# Side-chain swaps in a minibinder for a Rhodococcus TfoX domain protein

The starting design is a 63-residue helical minibinder set against a TfoX N-terminal domain-containing protein from an unclassified Rhodococcus.

Target: MAYDELLADRVRDILTDQESLREHKMFGGLAFLVRDKMVVCVGTGSRALLVRVDGVREPEYLQREGAHHAVMGRDRSMGEGWITVDADALANDTALEFWVAAALAYNASRAG

Starting binder: SNAPFLADIFETLMAVVKPMKSEKEVKEFLEQELKENEGESKKLQKDLKKLAKKVIKEWKKLH

The two are predicted to dock like this:
């Protein structure tokens, strides 16, 4: 498996009650979608979680431990509202729940 | 209908390809994404191939 299956299980447990939950392989990882829109993607290595958040709030989210503006490859920015979170920062369930909740808040704001 | 799902996939692919500086790099990335989805239904695979072509077309407009 190319992605962190244990982290994916933890994310799945948090999202189990969400409407229209879907899992889809993407970016070498496992994307979780709620109401047909991506909330997080579980990857591999040290930048273990890609999170889609409100870009207006990105500066405040980037203050948290292990949070980085998402880049692909060496330094290719994915644009506003895309954050990666280090695996070390996600060992705590409270931290993982925070990031999933942040993604869900943005997802809910986009519900149409 | 898969239309909302495919629209969201388009947005996420555009976020990744937007900073890329060569069409070759974009095509290689999209080919890898399509290969990753060879286990999906034939309908979804066809839809993703169409989406990849749209991504390249839109990338060219930005660059």
């Amino acid at each position: 498996m190319a992605y962190d299956e244990l982290l994916a299980d933890r994310v799945r447990d948090i999202l189990t009650d969400q409407e229209s939950l879907r899992e889809h392989k993407m970016f070498g990882g496992l994307a979780f979608l709620v109401r047909d829109k991506m909330v997080v993607c579980v990857g591999t290595g040290s930048r273990a979680l890609l999170v889609r958040v409100d870009g207006v709030r990105e500066p405040e989210y980037l203050q948290r431990e292990g949070a980085h503006h998402a880049v692909m490859g060496r330094d290719r920015s994915m644009g506003e509202g895309w954050i990666t979170v280090d695996a070390d920062a996600l060992a705590n369930d409270t931290a993982l729940e925070f990031w999933v909740a942040a993604a869900l808040a943005y997802n809910a704001s986009r519900a149409g | 209908s898969n239309a909302p799902f495919l629209a969201d996939i388009f947005e996420t692919l555009m976020a990744v390809v937007k900073p890329m500086k060569s069409e070759k790099e974009v095509k290689e990335f999209l080919e890898q994404e399509l290969k990753e989805n060879e286990g999906e239904s034939k309908k979804l695979q066809k839809d993703l191939k169409k989406l990849a072509k749209k991504v390249i077309k839109e990338w060219k407009k930005l660059h």

The binder's first helix lies across the target's strands, near M26, M38 and W82, while its second runs past the loop carrying the target's F27. All structures and binding outcomes here are computed, and none has been tested experimentally.

Each candidate makes one or more swaps in the reference, the best binder so far.

## 1. N37F

Q: Binder N37, in helix 2, hydrogen-bonds to target H24. Is N37F predicted to bind better or worse than the reference?

A: Far worse, and the model cannot place the binder reliably. Phenylalanine cannot make that bond and may be too bulky here. The reference stays.

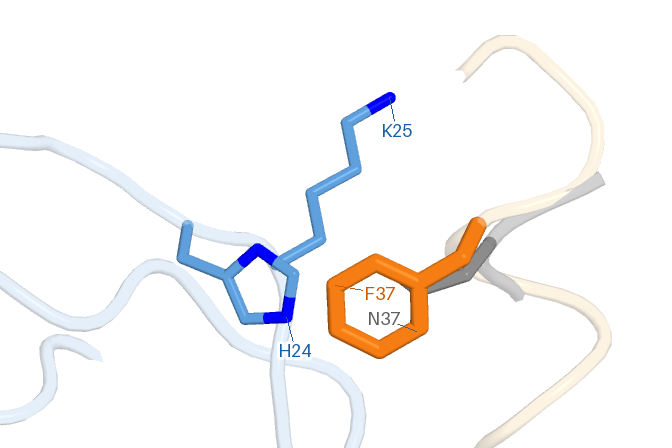
N37F overlaid on the earlier pose near target H24 and K25, with the old side chain gray, the new one orange and target residues blue. In every panel, a dashed line is a polar contact in that particular model; only those that persist from model to model count as bonds in the text.

## 2. T12L

Q: Binder T12, in helix 1, nestles among target M26, F27, M38 and W82. What would you anticipate from T12L?

A: A large predicted decline, with no trustworthy pose. Leucine suits the hydrophobic surroundings chemically but probably reaches too far for the space. The swap is dropped.

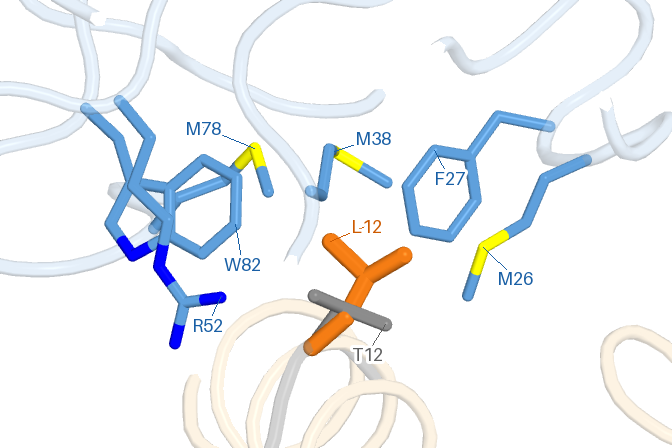
T12L overlaid on the earlier pose among target M26, F27, M38 and W82.

## 3. P19N

Q: Binder P19, in the loop after helix 1, rests against target R76. Does P19N cost any binding?

A: No, predicted binding improves. N19 hydrogen-bonds to the backbone of target S77, which proline has no donor to do. That may explain the gain, though contacts around target F27 also shift. This candidate becomes the reference.

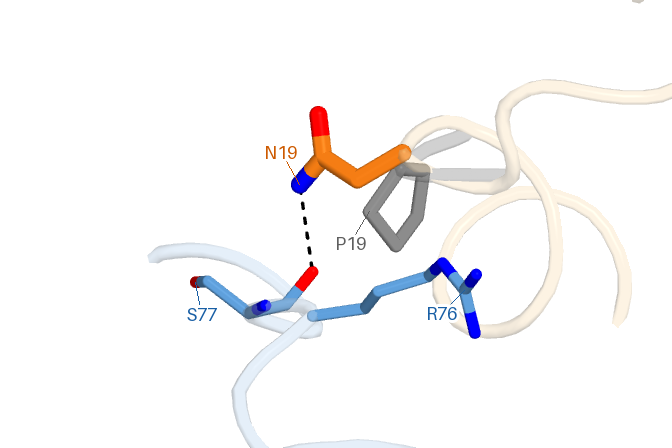
P19N beside target R76 and S77.

## 4. P4G

Q: Binder P4, early in helix 1, leans on target D36. Is binding worse or better with P4G?

A: Neither; the prediction is about the same. Glycine only grazes D36, suggesting that the proline's contact adds little. The reference keeps P4.

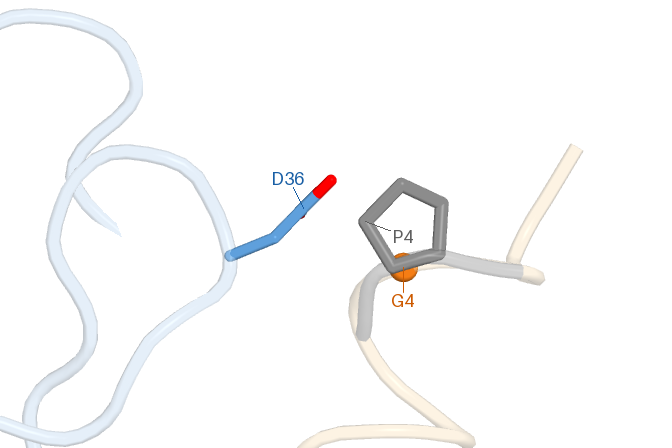
P4G beside target D36.

## 5. A15W and E25F

Q: Binder A15, in helix 1, touches target M78 and W82, and binder E25, in helix 2, forms a salt bridge with target R76. Do A15W and E25F together improve affinity?

A: No, predicted affinity drops sharply and the pose becomes uncertain. Tryptophan may crowd the interface, and phenylalanine gives up a charge pair, but their effects cannot be separated. Neither is kept.

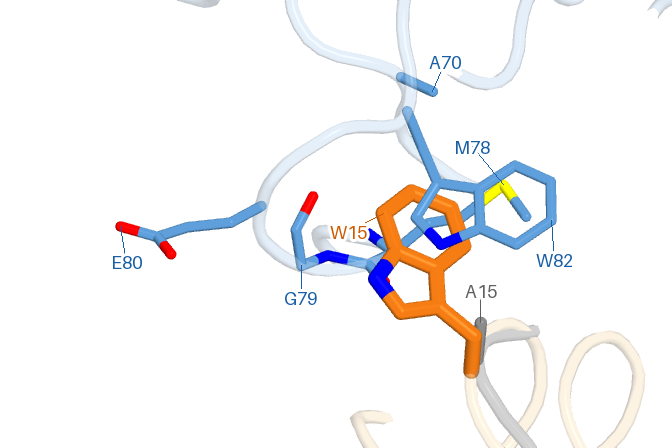
A15W overlaid on the earlier pose near target M78, G79 and W82.

## 6. L44V

Q: Binder L44, in helix 3, just brushes target H24. Does L44V bind better or worse than the reference?

A: Worse, by the prediction. V44 makes no lasting target contact, and binder E36 loses touch with target M1. These small changes hardly explain the drop; valine may support the binder's own helix less well. L44 stays.

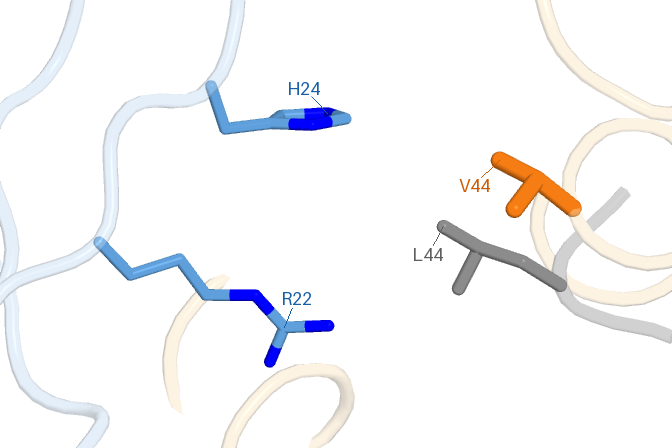
L44V near target R22 and H24.

## 7. T12V

Q: In the current reference, binder T12 contacts target F27 and W82. What would you expect from T12V?

A: A predicted improvement. V12 touches target M26 and M38 as well, and binder V16 and F29 regain target F27, although binder N37 loses its bond to target H24. Valine keeps threonine's size and branching while trading a hydroxyl for a methyl, which likely suits this snug, oily pocket. This is the new reference.

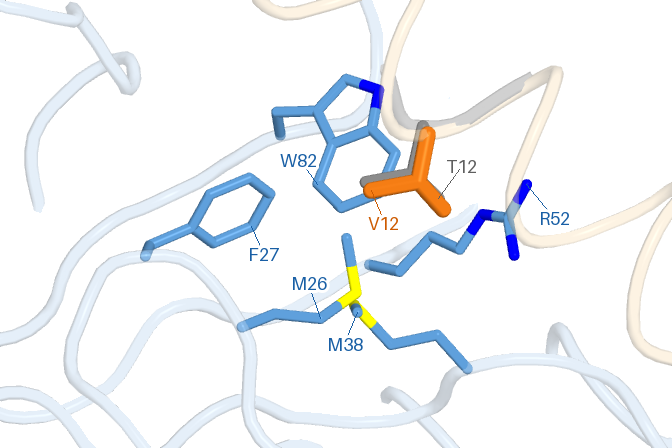
T12V among target M26, F27, M38 and W82.

## 8. D8E and K21E

Q: Binder D8, in helix 1, touches target K37, hydrogen-bonds to the M38 backbone and forms salt bridges with R52 and R110. Binder K21, in the loop, skims target R76. Do D8E and K21E cost any binding?

A: No, predicted binding holds. E8 preserves the aspartate's interactions and also reaches target D36, while E21 still only skims R76. The longer acid apparently serves the same role. The reference is unchanged.

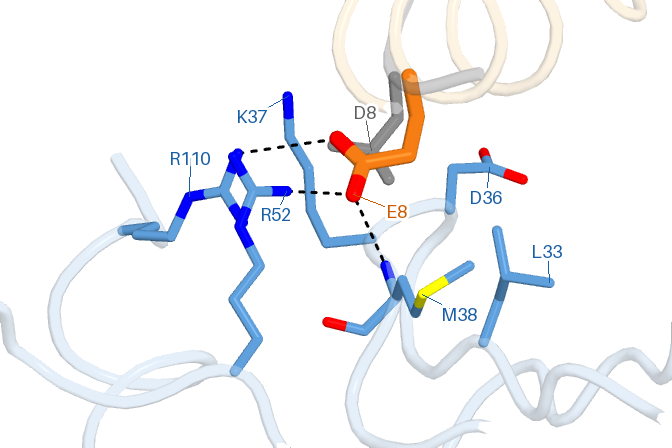
D8E among target D36, K37, M38, R52 and R110.

## 9. D8S and L44F

Q: Binder D8 pairs with target R52 and R110, while binder L44 now lightly touches target R22. Is binding worse or better with D8S and L44F?

A: Much worse in the model. S8 bonds to the backbone of target D36 but loses the salt bridges and the M38 bond. F44 meets target H24, and helix 1 loses contact with target M26 and M78. The missing charge is a plausible cause, though neither swap is tested alone. Both are discarded.

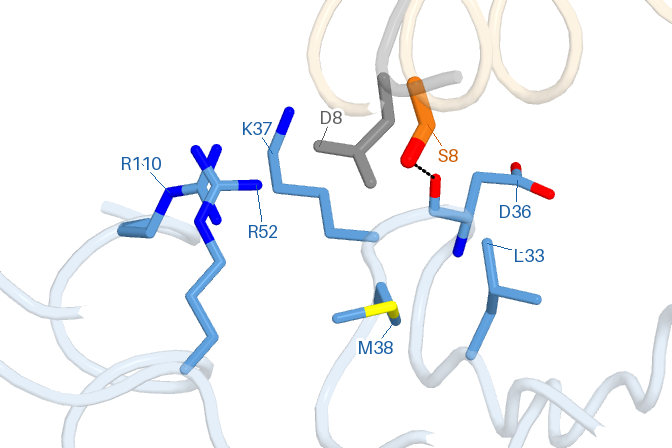
D8S near target D36, M38, R52 and R110.

## 10. F5W

Q: Binder F5, in helix 1, sits against target R22, H24, L33 and D36. Does F5W improve affinity?

A: No, predicted affinity is steady. W5 meets the same residues, while contacts with target M26 and F27 reshuffle elsewhere. The site seems to accept either aromatic ring. F5 stays.

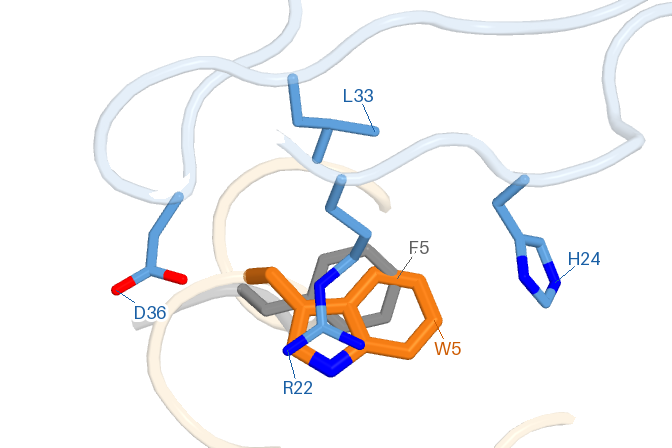
F5W against target R22, H24, L33 and D36.

## 11. V12L

Q: Binder V12 fills the pocket lined by target M26, F27, M38 and W82. Does V12L bind better or worse than the reference?

A: Predicted binding is worse. L12 keeps those neighbours, but binder V16 loses target M78 and binder E33 loses target M26. As in candidate 2, leucine looks too long, here perhaps nudging the binder outward. V12 stays.

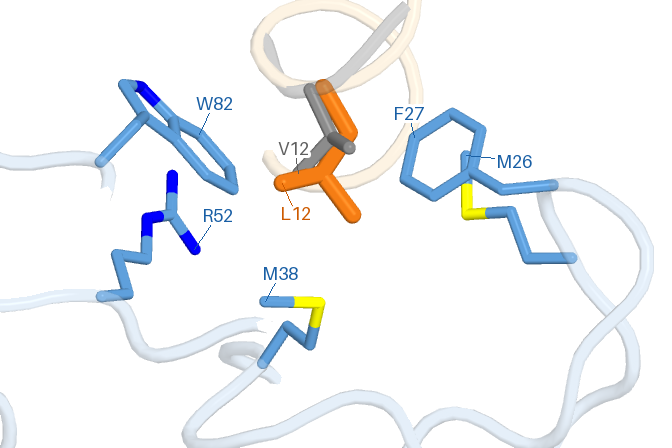
V12L among target M26, F27, M38 and W82.

## 12. D8I

Q: Binder D8 engages target K37, the M38 backbone, R52 and R110. What would you anticipate from D8I?

A: A steep predicted decline, with no dependable pose. Isoleucine offers neither a charge for the arginines nor a side-chain hydrogen bond, so this single swap supports the need for an acid here. D8 is retained.

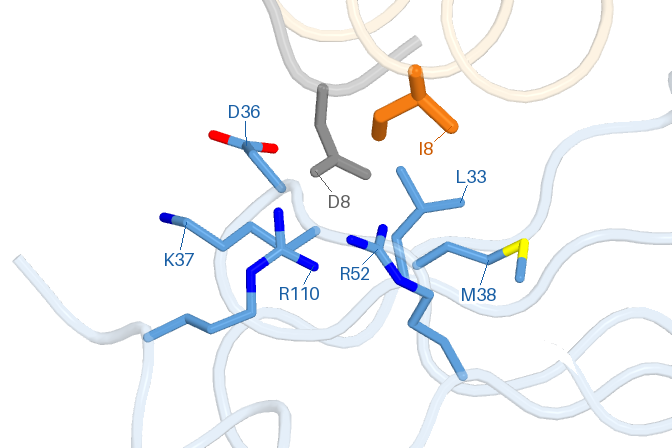
D8I near target K37, M38, R52 and R110.

## 13. L13V

Q: Binder L13, in helix 1, lies against target M26. Does L13V cost any binding?

A: No, computed binding holds. V13 scarcely reaches M26, and binder E33 also loses touch with it, so these contacts seem secondary. The reference keeps L13.

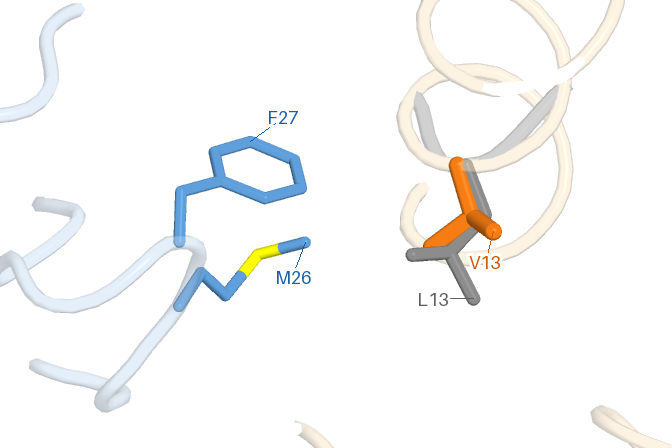
L13V near target M26 and F27.

## 14. P4R and K18L

Q: Binder P4 touches target D36, and binder K18, at the end of helix 1, hydrogen-bonds to the backbone of target M78. Is binding worse or better with P4R and K18L?

A: Far worse in the prediction, which settles on no clear pose. Leucine cannot make the lysine's bond, and arginine adds bulk and charge at position 4. Either could be responsible, and neither is carried forward.

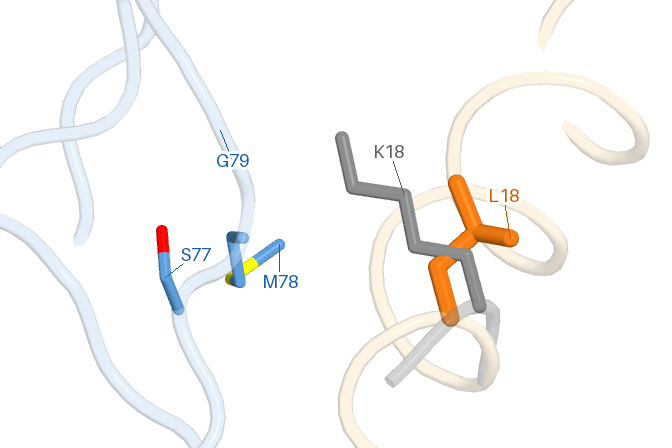
K18L overlaid on the earlier pose near target S77, M78 and G79.

## 15. E33A

Q: Binder E33, in helix 2, contacts target M26 and F27 and hydrogen-bonds to the F27 backbone. Does E33A improve affinity?

A: No, predicted affinity drops. A33 has no persistent target contact, and binder V12 and L13 lose target M26. New contacts with target H24 and F27 elsewhere do not compensate, suggesting that the glutamate helps hold this target loop. E33 stays.

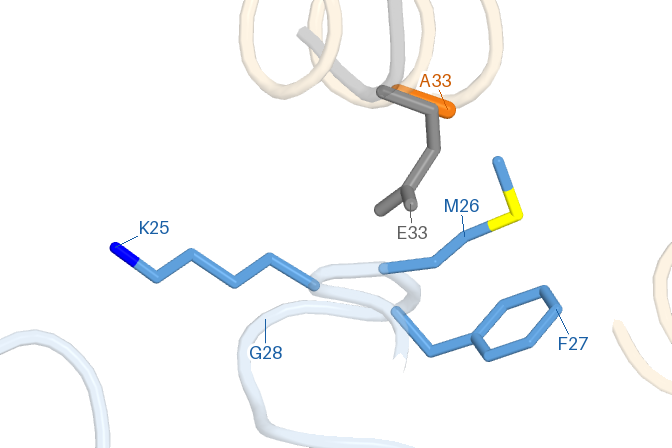
E33A beside target K25, M26, F27 and G28.

## 16. F5L

Q: Binder F5 spans target R22, H24, L33 and D36. Does F5L bind better or worse than the reference?

A: Worse, as modelled. L5 keeps target R22 and D36 but loses H24 and L33. Leucine probably covers too little of a patch that a flat ring can span. The swap is dropped.

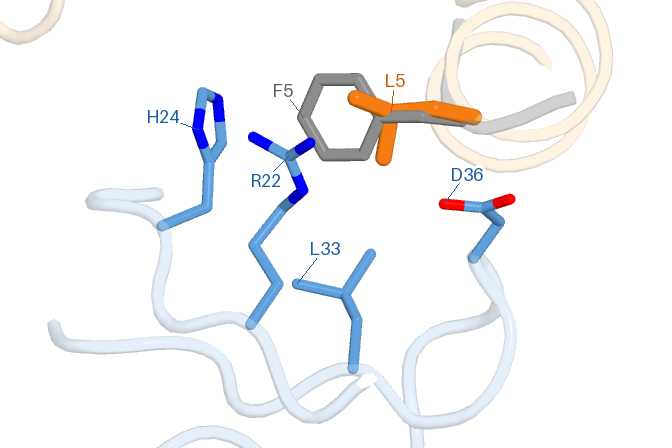
F5L near target R22, H24, L33 and D36.

## 17. F5D

Q: The same binder ring, F5, covers target L33 and borders R22, H24 and D36. What would you expect from F5D?

A: A large predicted decline, and the binder's placement is uncertain. Aspartate could in principle pair with target R22, but it removes the hydrophobic cover and puts a like charge near target D36, both plausible costs. F5 remains.

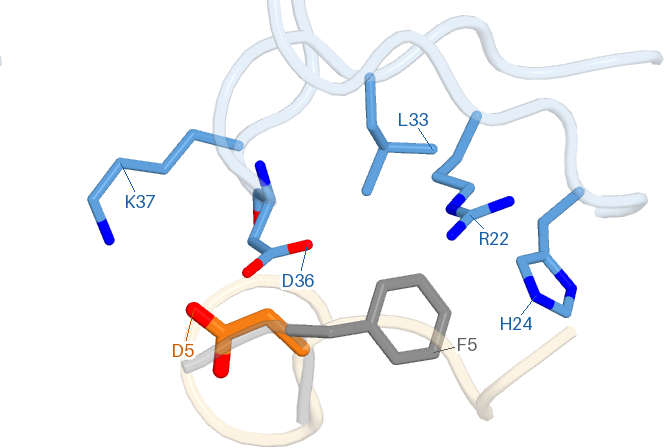
F5D near target R22, H24, L33 and D36.

## 18. K18E

Q: Binder K18 donates a hydrogen bond to the backbone of target M78. Does K18E cost any binding?

A: Yes, much of the predicted binding is lost, and no reliable pose emerges. Glutamate cannot donate to a backbone carbonyl. Leucine in candidate 14 cannot either, so both results fit a need for a donor. K18 stays.

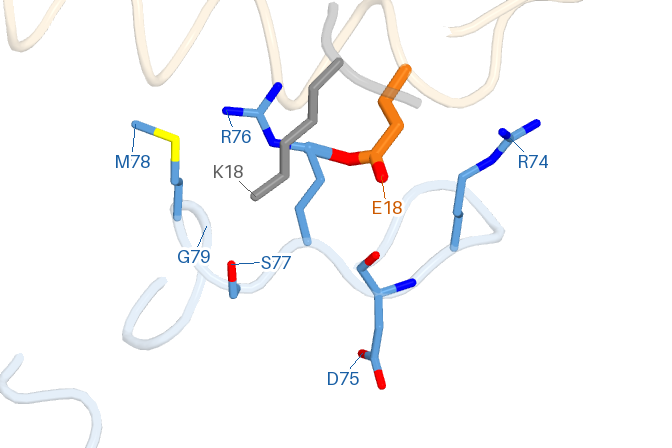
K18E near target R76, S77, M78 and G79.

## 19. D8E and V16A

Q: Binder D8 engages target K37, M38, R52 and R110, and binder V16, in helix 1, touches target F27, M72 and M78. Is binding worse or better with D8E and V16A?

A: Predicted binding is better. E8 keeps the aspartate's interactions and adds target D36. A16 retains target F27 and M72 but loses M78, and binder K21 now rests on target R76. The smaller alanine may let the helix settle more comfortably. D8E makes little difference alongside K21E, but V16A is never tried alone, so the credit belongs to the pair. Both are carried forward.

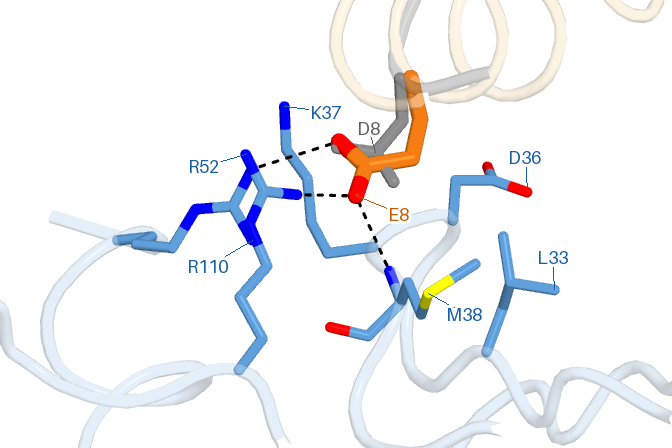
D8E among target D36, K37, M38, R52 and R110.

## What this target wants from a binder

The best design carries D8E, T12V, V16A and P19N. It is predicted to bind far better than the start, with a confidently modelled interface.

Final binder: SNAPFLAEIFEVLMAAVKNMKSEKEVKEFLEQELKENEGESKKLQKDLKKLAKKVIKEWKKLH

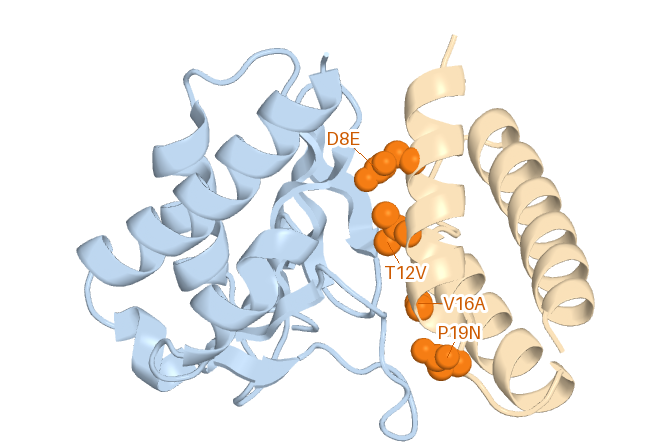
The final complex, with the target pale blue, the binder pale orange and side chains that differ from the start as orange spheres.

The predictions favor an interface built around binder helix 1. Position 5 does best with an aromatic ring over target H24 and L33. Position 8 needs an acid facing target R52 and R110, which binder E11 also engages. Position 12 prefers compact, hydrophobic valine among target M26, F27, M38 and W82. The best design has alanine at 15 and 16, though neither is tested in isolation.

Around that core, the models favor bonds to the target's loop backbones: binder N19 to target S77, and binder E33 to target F27. Lysine at 18 is also worth keeping, although its bond to target M78 does not show up in the final model. Positions 4 and 13 tolerate smaller side chains.

The predictions count against leucine or aspartate at 5, an uncharged residue at 8, leucine at 12, glutamate at 18, alanine at 33, phenylalanine at 37 and valine at 44. Added bulk brings no predicted gain in any of these candidates; close fit and well-placed polar groups are what the models favor.